# Reading the interface between a minibinder and VpsT

The starting design is a 75-residue helical minibinder that lays its first two helices, and the loop between them, against the transcriptional regulator VpsT from Moritella. Every structure and binding outcome here comes from prediction, with nothing measured in the lab.

Target sequence: MSDYPNVVLLSQPSLQVATLVSCLRAKLDIPVQQLREVAEVERISIDDNLLLLVDTDNLSAISQEQLKNKLKQYHGMFRLALINLSDDTTMENISTWPSIFGVFNKRDELDVVCKGIQKITEGEFWMPRRTLSSLISIYRSTKAVDLDRKPELTTREQEILRQLMTGSSNLEIADTLYVSEHTIKSHLYNVFKKIKVKNRLQAVSWAKENLI

Starting binder: MRETVLRVLDFVQEQADRHEDPDEPLSAPSVAELMRRIQAILANGPSPEAFRRLVAALERAREDAAARRAASGEQ

Predicted structure:
């Protein structure tokens, strides 16, 4: 028996919201907890079972940024969907939300929104093909550039990594660079910390992707 | 990591392109998991653990897509 998701709706009260909650509860048998303020998010359990529905039409830009910041520590640990998106919401803005599983425009029909939420509770996501393609395009052009930002490695550290890529031993690198093997080990320890790898093989893989 | 992220984005785009109804959800949870992993990497930066998880998710998504093609070929 699978557990039902814990569906939490963050929105100010409105007729549209009440109608959506009624649809979820009555027609789809989905329990919904309603919150009105971002601060109340600290009172809910954020885990695999959470689907957080965020009504972006009724939260200020400041409140939305506060919510994103609170949620970043839980990325990949819950599901999130945006509802009541205005037509002028940018794909860049959408792409900044952690754990996003769905987007629903304010003009979407109630039945479509309820069906989409049901699919998200079943482990799928709700992004029309065009929306997903736009998001992918944004990730390719903007966010992928950020992935290429290299740690600040000294010239010596870069040279040591280049030597690792050729398969050189620590002793061979030490001879090439006219330093002791102990010095090479010390530099490698610092490099591993800077590029966030655990071992030599990972460091070589990193170097192949980042120094060429 | 960048090349792996681009390969995953290519894979997800291919799944989207094969989806006949643009208003229906894309494929199985494994595709949703790929996007979750990409989001986490873009938000928090790469790490060896994030890389390993992304590769594992890609392998799972490829297996699921192969299974769907076999089932879809019965249509």
């Amino acid at each position: 028996m699978s557990d039902y998701p814990n569906v939490v709706l963050l929105s100010q009260p409105s007729l549209q919201v009440a109608t959506l909650v009624s649809c979820l509860r009555a027609k789809l048998d989905i329990p919904v907890q309603q919150l009105r303020e971002v601060a109340e998010v600290e009172r809910i359990s954020i885990d695999d079972n959470l689907l957080l529905l965020v009504d972006t039409d009724n939260l200020s830009a400041i409140s939305q940024e506060q919510l994103k910041n609170k949620l970043k520590q839980y990325h990949g640990m819950f599901r999130l969907a945006l509802i009541n998106l205005s037509d002028d919401t940018t794909m860049e803005n959408i792409s900044t939300w952690p754990s996003i599983f769905g987007v629903f425009n304010k003009r979407d029909e109630l039945d479509v929104v309820c069906k989409g939420i049901q699919k998200i509770t079943e482990g799928e996501f709700w992004m029309p093909r065009r929306t997903l393609s736009s998001l992918i395009s944004i990730y390719r052009s903007t966010k992928a550039v950020d992935l290429d930002r290299k740690p600040e490695l000294t010239t010596r550290e870069q040279e040591i990594l280049r030597q690792l890529m050729t398969g050189s031993s620590n002793l061979e690198i030490a001879d090439t660079l006219y330093v002791s093997e102990h010095t090479i080990k010390s530099h490698l320890y610092n490099v591993f910390k800077k590029i966030k790898v655990k071992n030599r093989l990972q460091a070589v893989s990193w170097a192949k992707e980042n120094l060429i | 990591m960048r090349e792996t992220v681009l390969r995953v984005l290519d894979f997800v785009q291919e799944q989207a392109d094969r989806h006949e109804d643009p208003d229906e959800p894309l494929s199985a949870p494994s595709v949703a998991e790929l996007m979750r992993r990409i989001q986490a990497i873009l938000a928090n930066g790469p790490s060896p653990e994030a890389f390993r998880r992304l590769v594992a998710a890609l392998e799972r998504a490829r297996e699921d897509a192969a299974a769907r093609r076999a089932a879809s070929g019965e249509q």

On binder helix 1, L9, V12 and Q13 gather around target I136, while D10 forms a salt bridge with target R140. The binder's loop crosses target F125 and W126. Helix 2 brings M35, I38, Q39 and L42 against target Y139.

Each variant alters binder residues in the current lead, the best design so far, and is compared with it.

## 1. What do Q13R and E24Y do?

This variant scores far below the starting design. Binder Q13, on helix 1, originally hydrogen-bonds to target S133, and loop residue E24 pairs with target K115. With both replaced, the binder cannot be placed reliably, so there are no new contacts to interpret. Losing those polar partnerships is one possible cause.

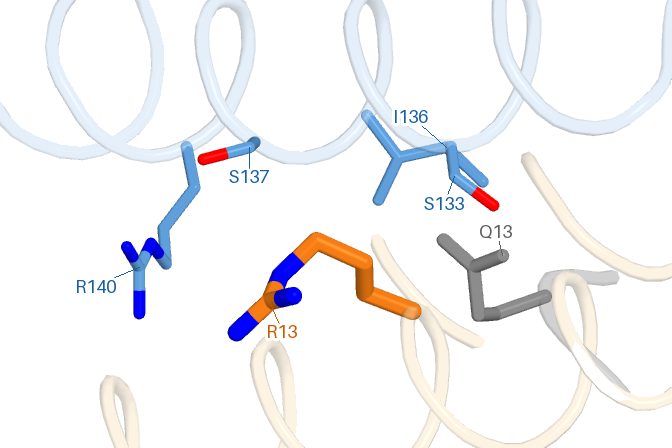
Q13R near target S133, I136 and R140, with the old side chain gray, the new one orange and target residues blue. The close-ups each come from a single predicted structure, whose polar contacts are dashed; the description keeps to bonds found in a majority of the models.

## 2. How does the loop take P25Q and L26Y?

The pair is predicted to be neutral. Binder Q25 keeps target W126 but gives up proline's contacts with K119 and E124, while binder Y26 keeps target L132 and loses F125. Gains elsewhere, including a salt bridge from binder D17 to target R129, may compensate.

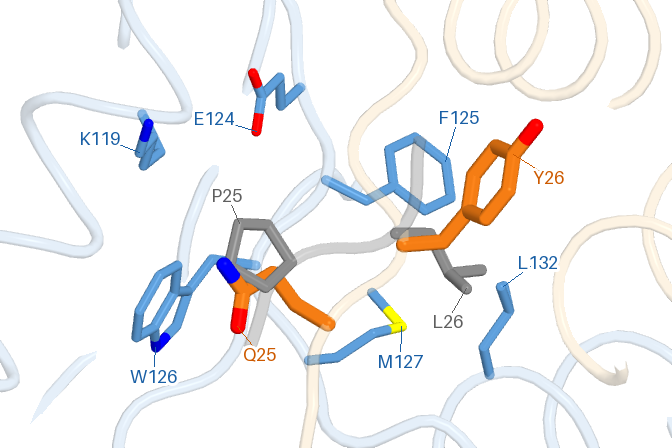
P25Q and L26Y beside target E124, F125, W126 and L132.

## 3. What happens with E24A and R36M?

The variant scores level with the current lead. Binder A24 loses the salt bridge to target K115. On helix 2, M36 rests against target G76 and F101 as arginine does, without the hydrogen bond to the G76 backbone. Neither polar link appears essential.

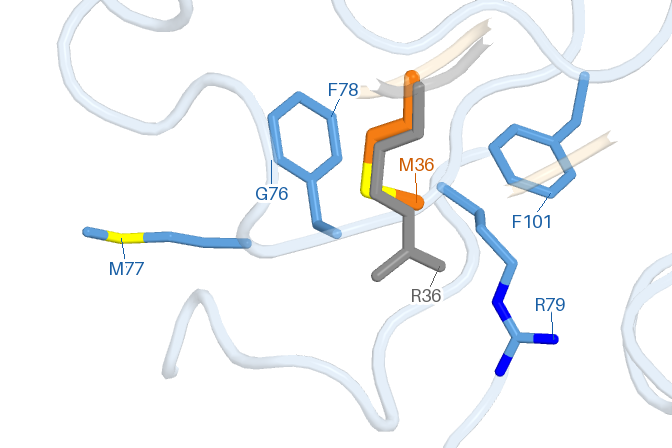
R36M near target G76, R79 and F101, with the old binder overlaid on the new pose.

## 4. How do V5Y and D10Y fare on helix 1?

They come out about even in the prediction. Binder Y5 retains target L147 and adds packing and a hydrogen bond at Y139, the latter to its backbone. Binder Y10 forfeits the salt bridge to target R140 and finds no lasting partner, so gain and loss may cancel.

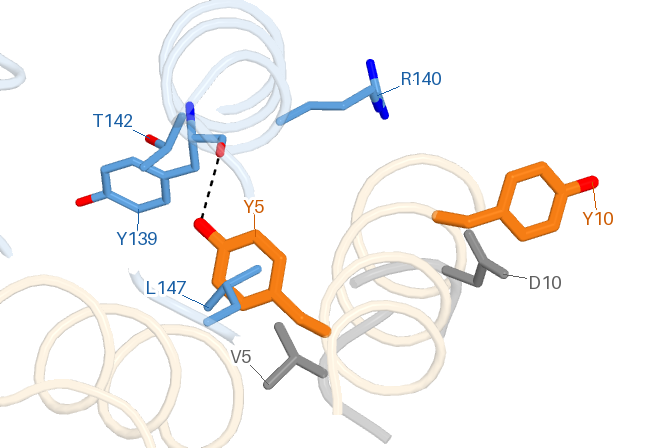
V5Y and D10Y with target Y139, R140 and L147.

## 5. What follows from L26E and Q39V?

Together they are predicted to be deleterious. In the binder's loop, E26 loses target F125 but makes a backbone hydrogen bond with M127. On helix 2, V39 still touches target Y139 but cannot supply glutamine's hydrogen bond, and the binder shifts. Either that lost bond or a charge beside hydrophobic target L132 could be responsible.

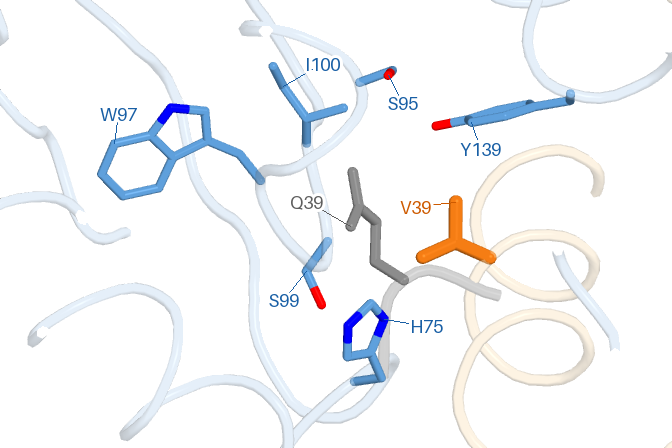
Q39V among target H75, S99, I100 and Y139.

## 6. Where do D23M and R36M land?

Their score is comparable to the current lead's. Loop residue D23 only grazes target W126, and methionine there makes no persistent contact. Binder M36 again preserves the packing against target G76 and F101, suggesting that arginine's hydrocarbon stretch matters more here than its charge.

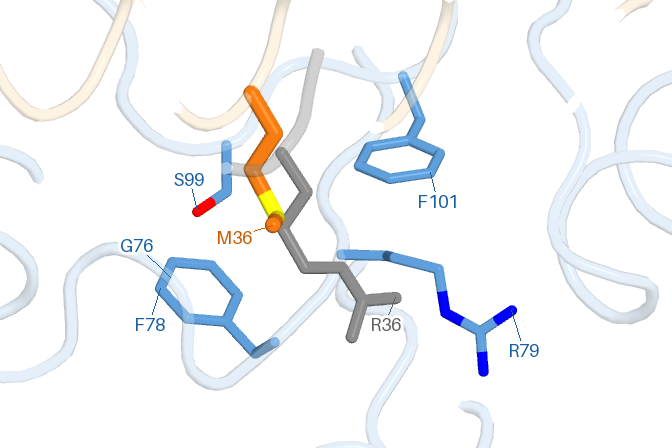
R36M alongside target G76, R79 and F101.

## 7. What is the effect of V5E and I38V?

This variant is inferior by the score. Binder E5 trades hydrophobic contact with target L147 for a salt bridge to K143, while the shorter V38 on helix 2 no longer reaches target Y139. The binder also moves. The new charge pair apparently cannot offset the disturbed packing.

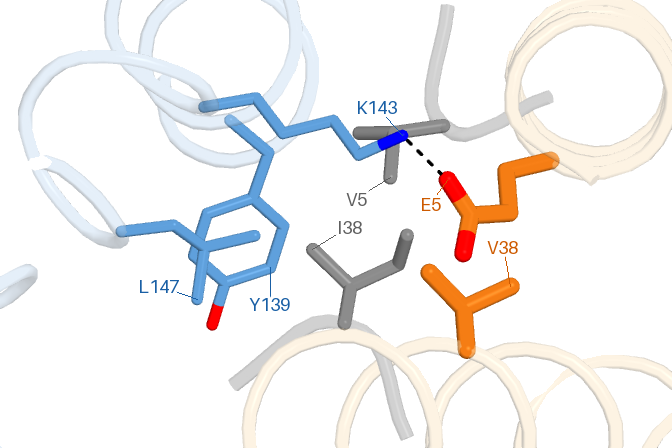
V5E and I38V with target Y139, K143 and L147.

## 8. How does helix 2 respond to P29A and R36L?

The prediction is neutral, so the starting design remains the current lead. Binder A29, like proline, only brushes target G123. Binder L36 lies against target G76, S99 and F101. Although the pose moves, a nonpolar side chain again seems sufficient at position 36.

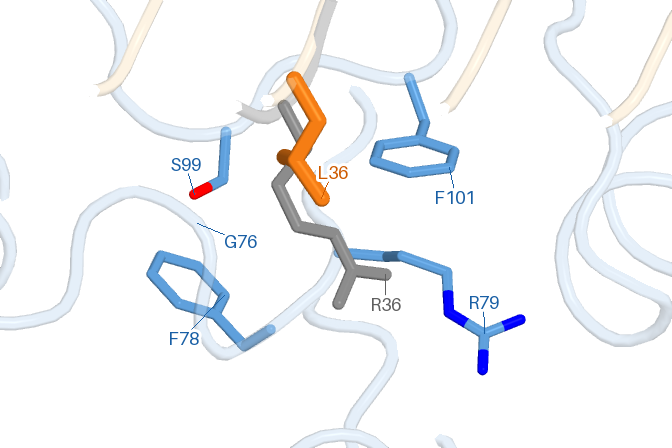
R36L near target G76, S99 and F101.

## 9. What comes of L26G and A32G?

The variant comes out ahead in the prediction and becomes the current lead. The glycines give up packing, loop position 26 against target F125 and L132, and helix 2 position 32 against target F101 and F125.

Their neighbors gain, however: binder P25 meets target M127, and binder S27 hydrogen-bonds to target E124 and the F125 backbone. Glycine's small size and flexibility may let the loop settle closer, though neither change is tested alone.

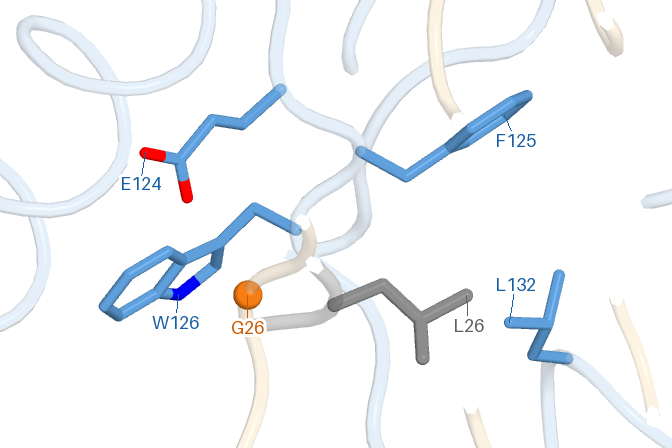
L26G beside target E124, F125, W126 and L132.

## 10. What about P29D and G45R?

These changes are predicted to be strongly deleterious. In the current lead, P29 starts helix 2 against target G123 and E124, while G45, in the following loop, has no stable partner. The variant yields no trustworthy pose. Repulsion between the new aspartate and target E124 is plausible, but replacing a flexible glycine could also matter.

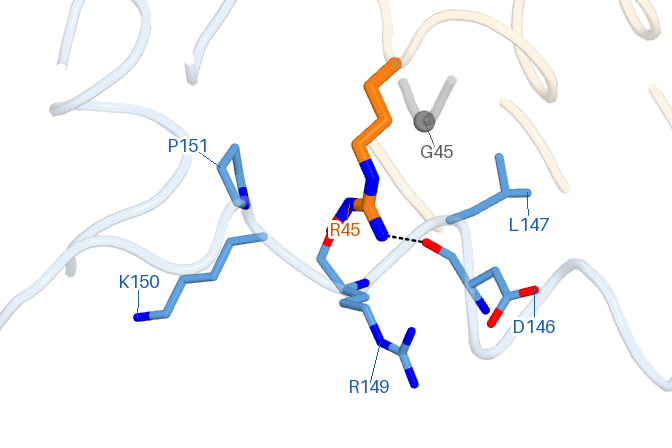
G45R near target L147, R149 and K150.

## 11. How do A28S and F51E compare?

This pair scores above the current lead, and both changes carry forward. Loop position 28 only skims the target around G123 and E124, before and after, and position 51 on helix 3 has no steady contact either way. Their own contacts do not explain the result. The effect may be indirect, as binder S27 gains packing against target F125 and the backbone of binder A16 bonds to target R129.

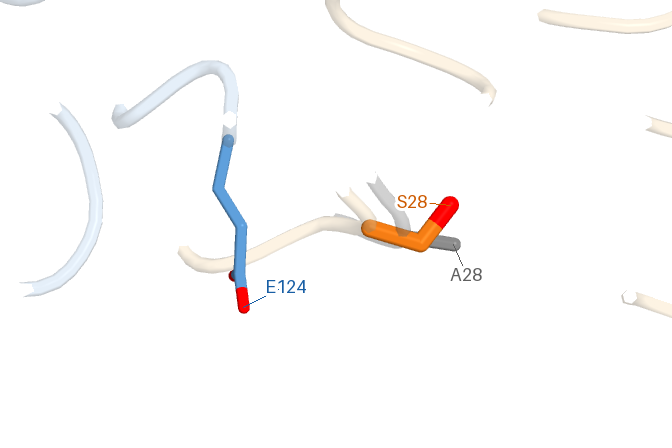
A28S next to target E124.

## 12. What do P29I and N44E bring?

The variant comes out behind in the prediction. Binder I29 loses proline's contacts with target G123 and E124. At the other end of helix 2, position 44 swaps a glancing contact with target M77 for one with K196. Hydrogen bonds from the binder backbone to target R129 are also lost, suggesting a disturbance around the loop.

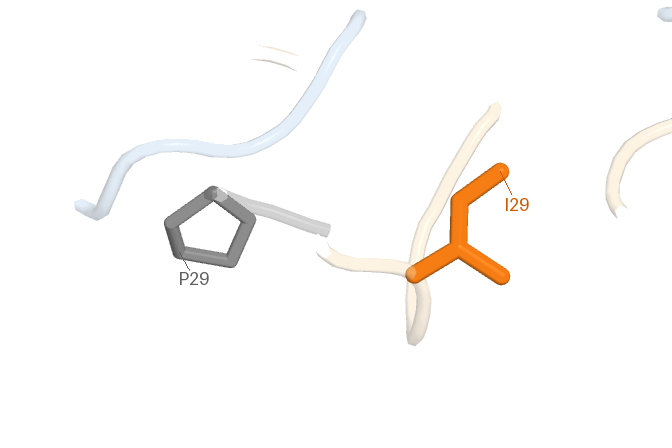
P29I, with the old binder overlaid on the new pose and no target residue close enough to draw.

## 13. How does R36L combine with G45Q?

By the score, the result is a near tie. Binder L36 maintains arginine's packing against target G76 and F101, and loop residue Q45 scarcely reaches target K196. Position 45 can evidently accept something other than glycine.

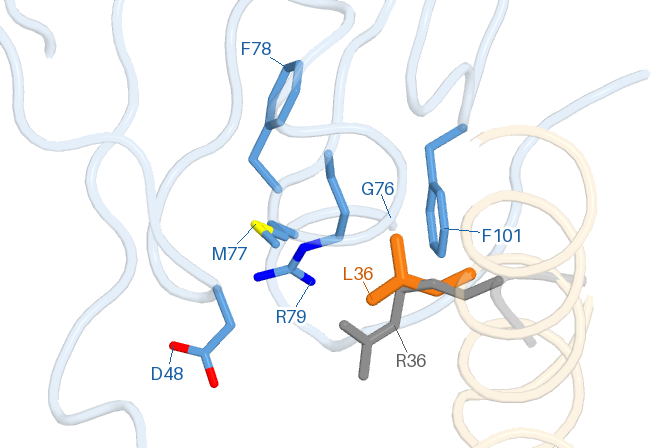
R36L with target G76, R79 and F101.

## 14. Where do S27L and N44L leave the design?

The variant is superior by the score and takes over as the current lead. Loop residue L27 keeps the backbone-to-backbone hydrogen bond with target F125 while shedding serine's other contacts. Binder position 44, previously just brushing target M77, now leans on target R162 and bonds through its backbone to Q158. Leucine can lie along arginine's hydrocarbon stem, which may secure the end of helix 2, but the two changes cannot be credited separately.

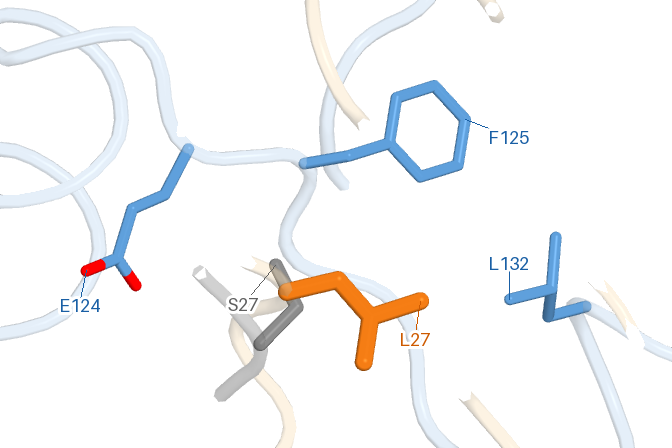
S27L beside target E124, F125 and L132.

## 15. What happens when P29I joins M35I?

The combination scores below the current lead. Binder I29 touches target E122 and G123, where proline touches G123 and E124. Further along helix 2, I35 keeps target F125 but loses Y139. Methionine's long, flexible chain may span these aromatic rings better, although P29I also appears in another lower-scoring variant.

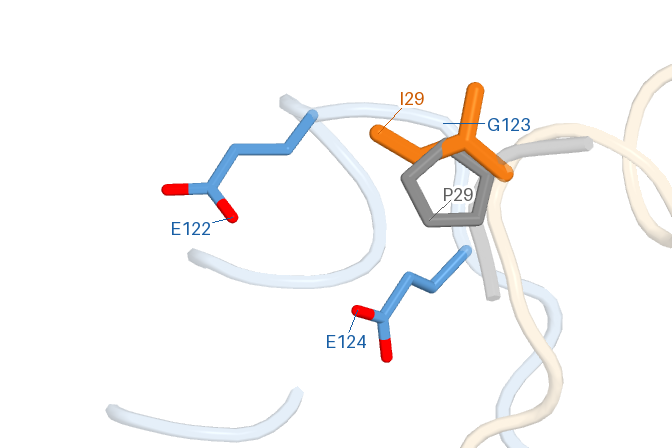
P29I near target E122, G123 and E124.

## 16. How do Q39I and P46R play out?

They are predicted to be deleterious, and the current lead stands. Binder I39 remains against target S99 and Y139 but loses the hydrogen bonds to Y139 and the I100 backbone. Loop residue R46 drops proline's light contacts around target K150, and the pose shifts. As with Q39V, packing alone may be a poor substitute for glutamine's amide.

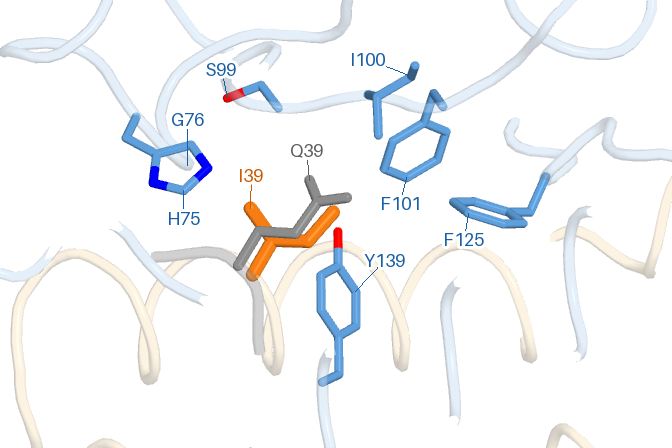
Q39I among target H75, S99, I100 and Y139.

## The best design and what VpsT wants

Variant 14 is the best overall and scores far above the start. It carries L26G, S27L, A28S, A32G, N44L and F51E, and its interface is predicted with confidence.

Final binder: MRETVLRVLDFVQEQADRHEDPDEPGLSPSVGELMRRIQAILALGPSPEAERRLVAALERAREDAAARRAASGEQ

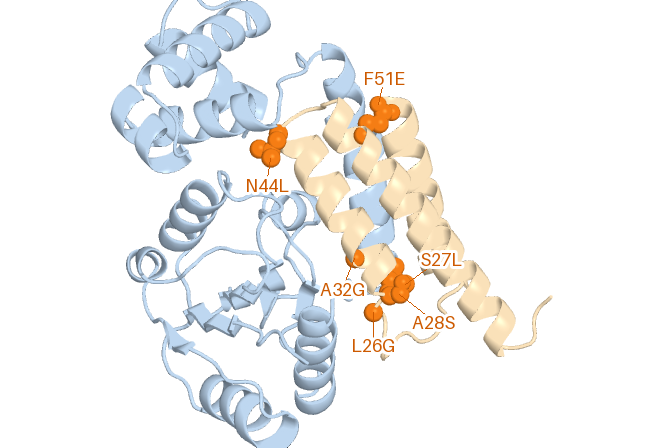
The final complex, with the target pale blue, the binder pale orange and side chains that differ from the start as orange spheres.

The predictions favor hydrophobic coverage of target I136, Y139 and L147, supplied by binder V5, L9, V12, M35, I41 and L42. They also favor keeping glutamine at binder positions 13 and 39, for hydrogen bonds to target S133, I100 and Y139. Since every change comes paired with another, these individual preferences are inferences.

Near target F125, the favored binder combines glycines at 26 and 32, a backbone hydrogen bond from 27 and proline at 29. Binder position 36 accepts arginine, methionine or leucine against target F101, while leucine at 44 extends the interface to target R162.

The binder changes to avoid, going by the predictions, are branched nonpolar residues at 39 and isoleucine or aspartate at 29. Arginine at 13, glutamate at 5 and isoleucine at 35 also deserve caution, though each is seen in only one variant.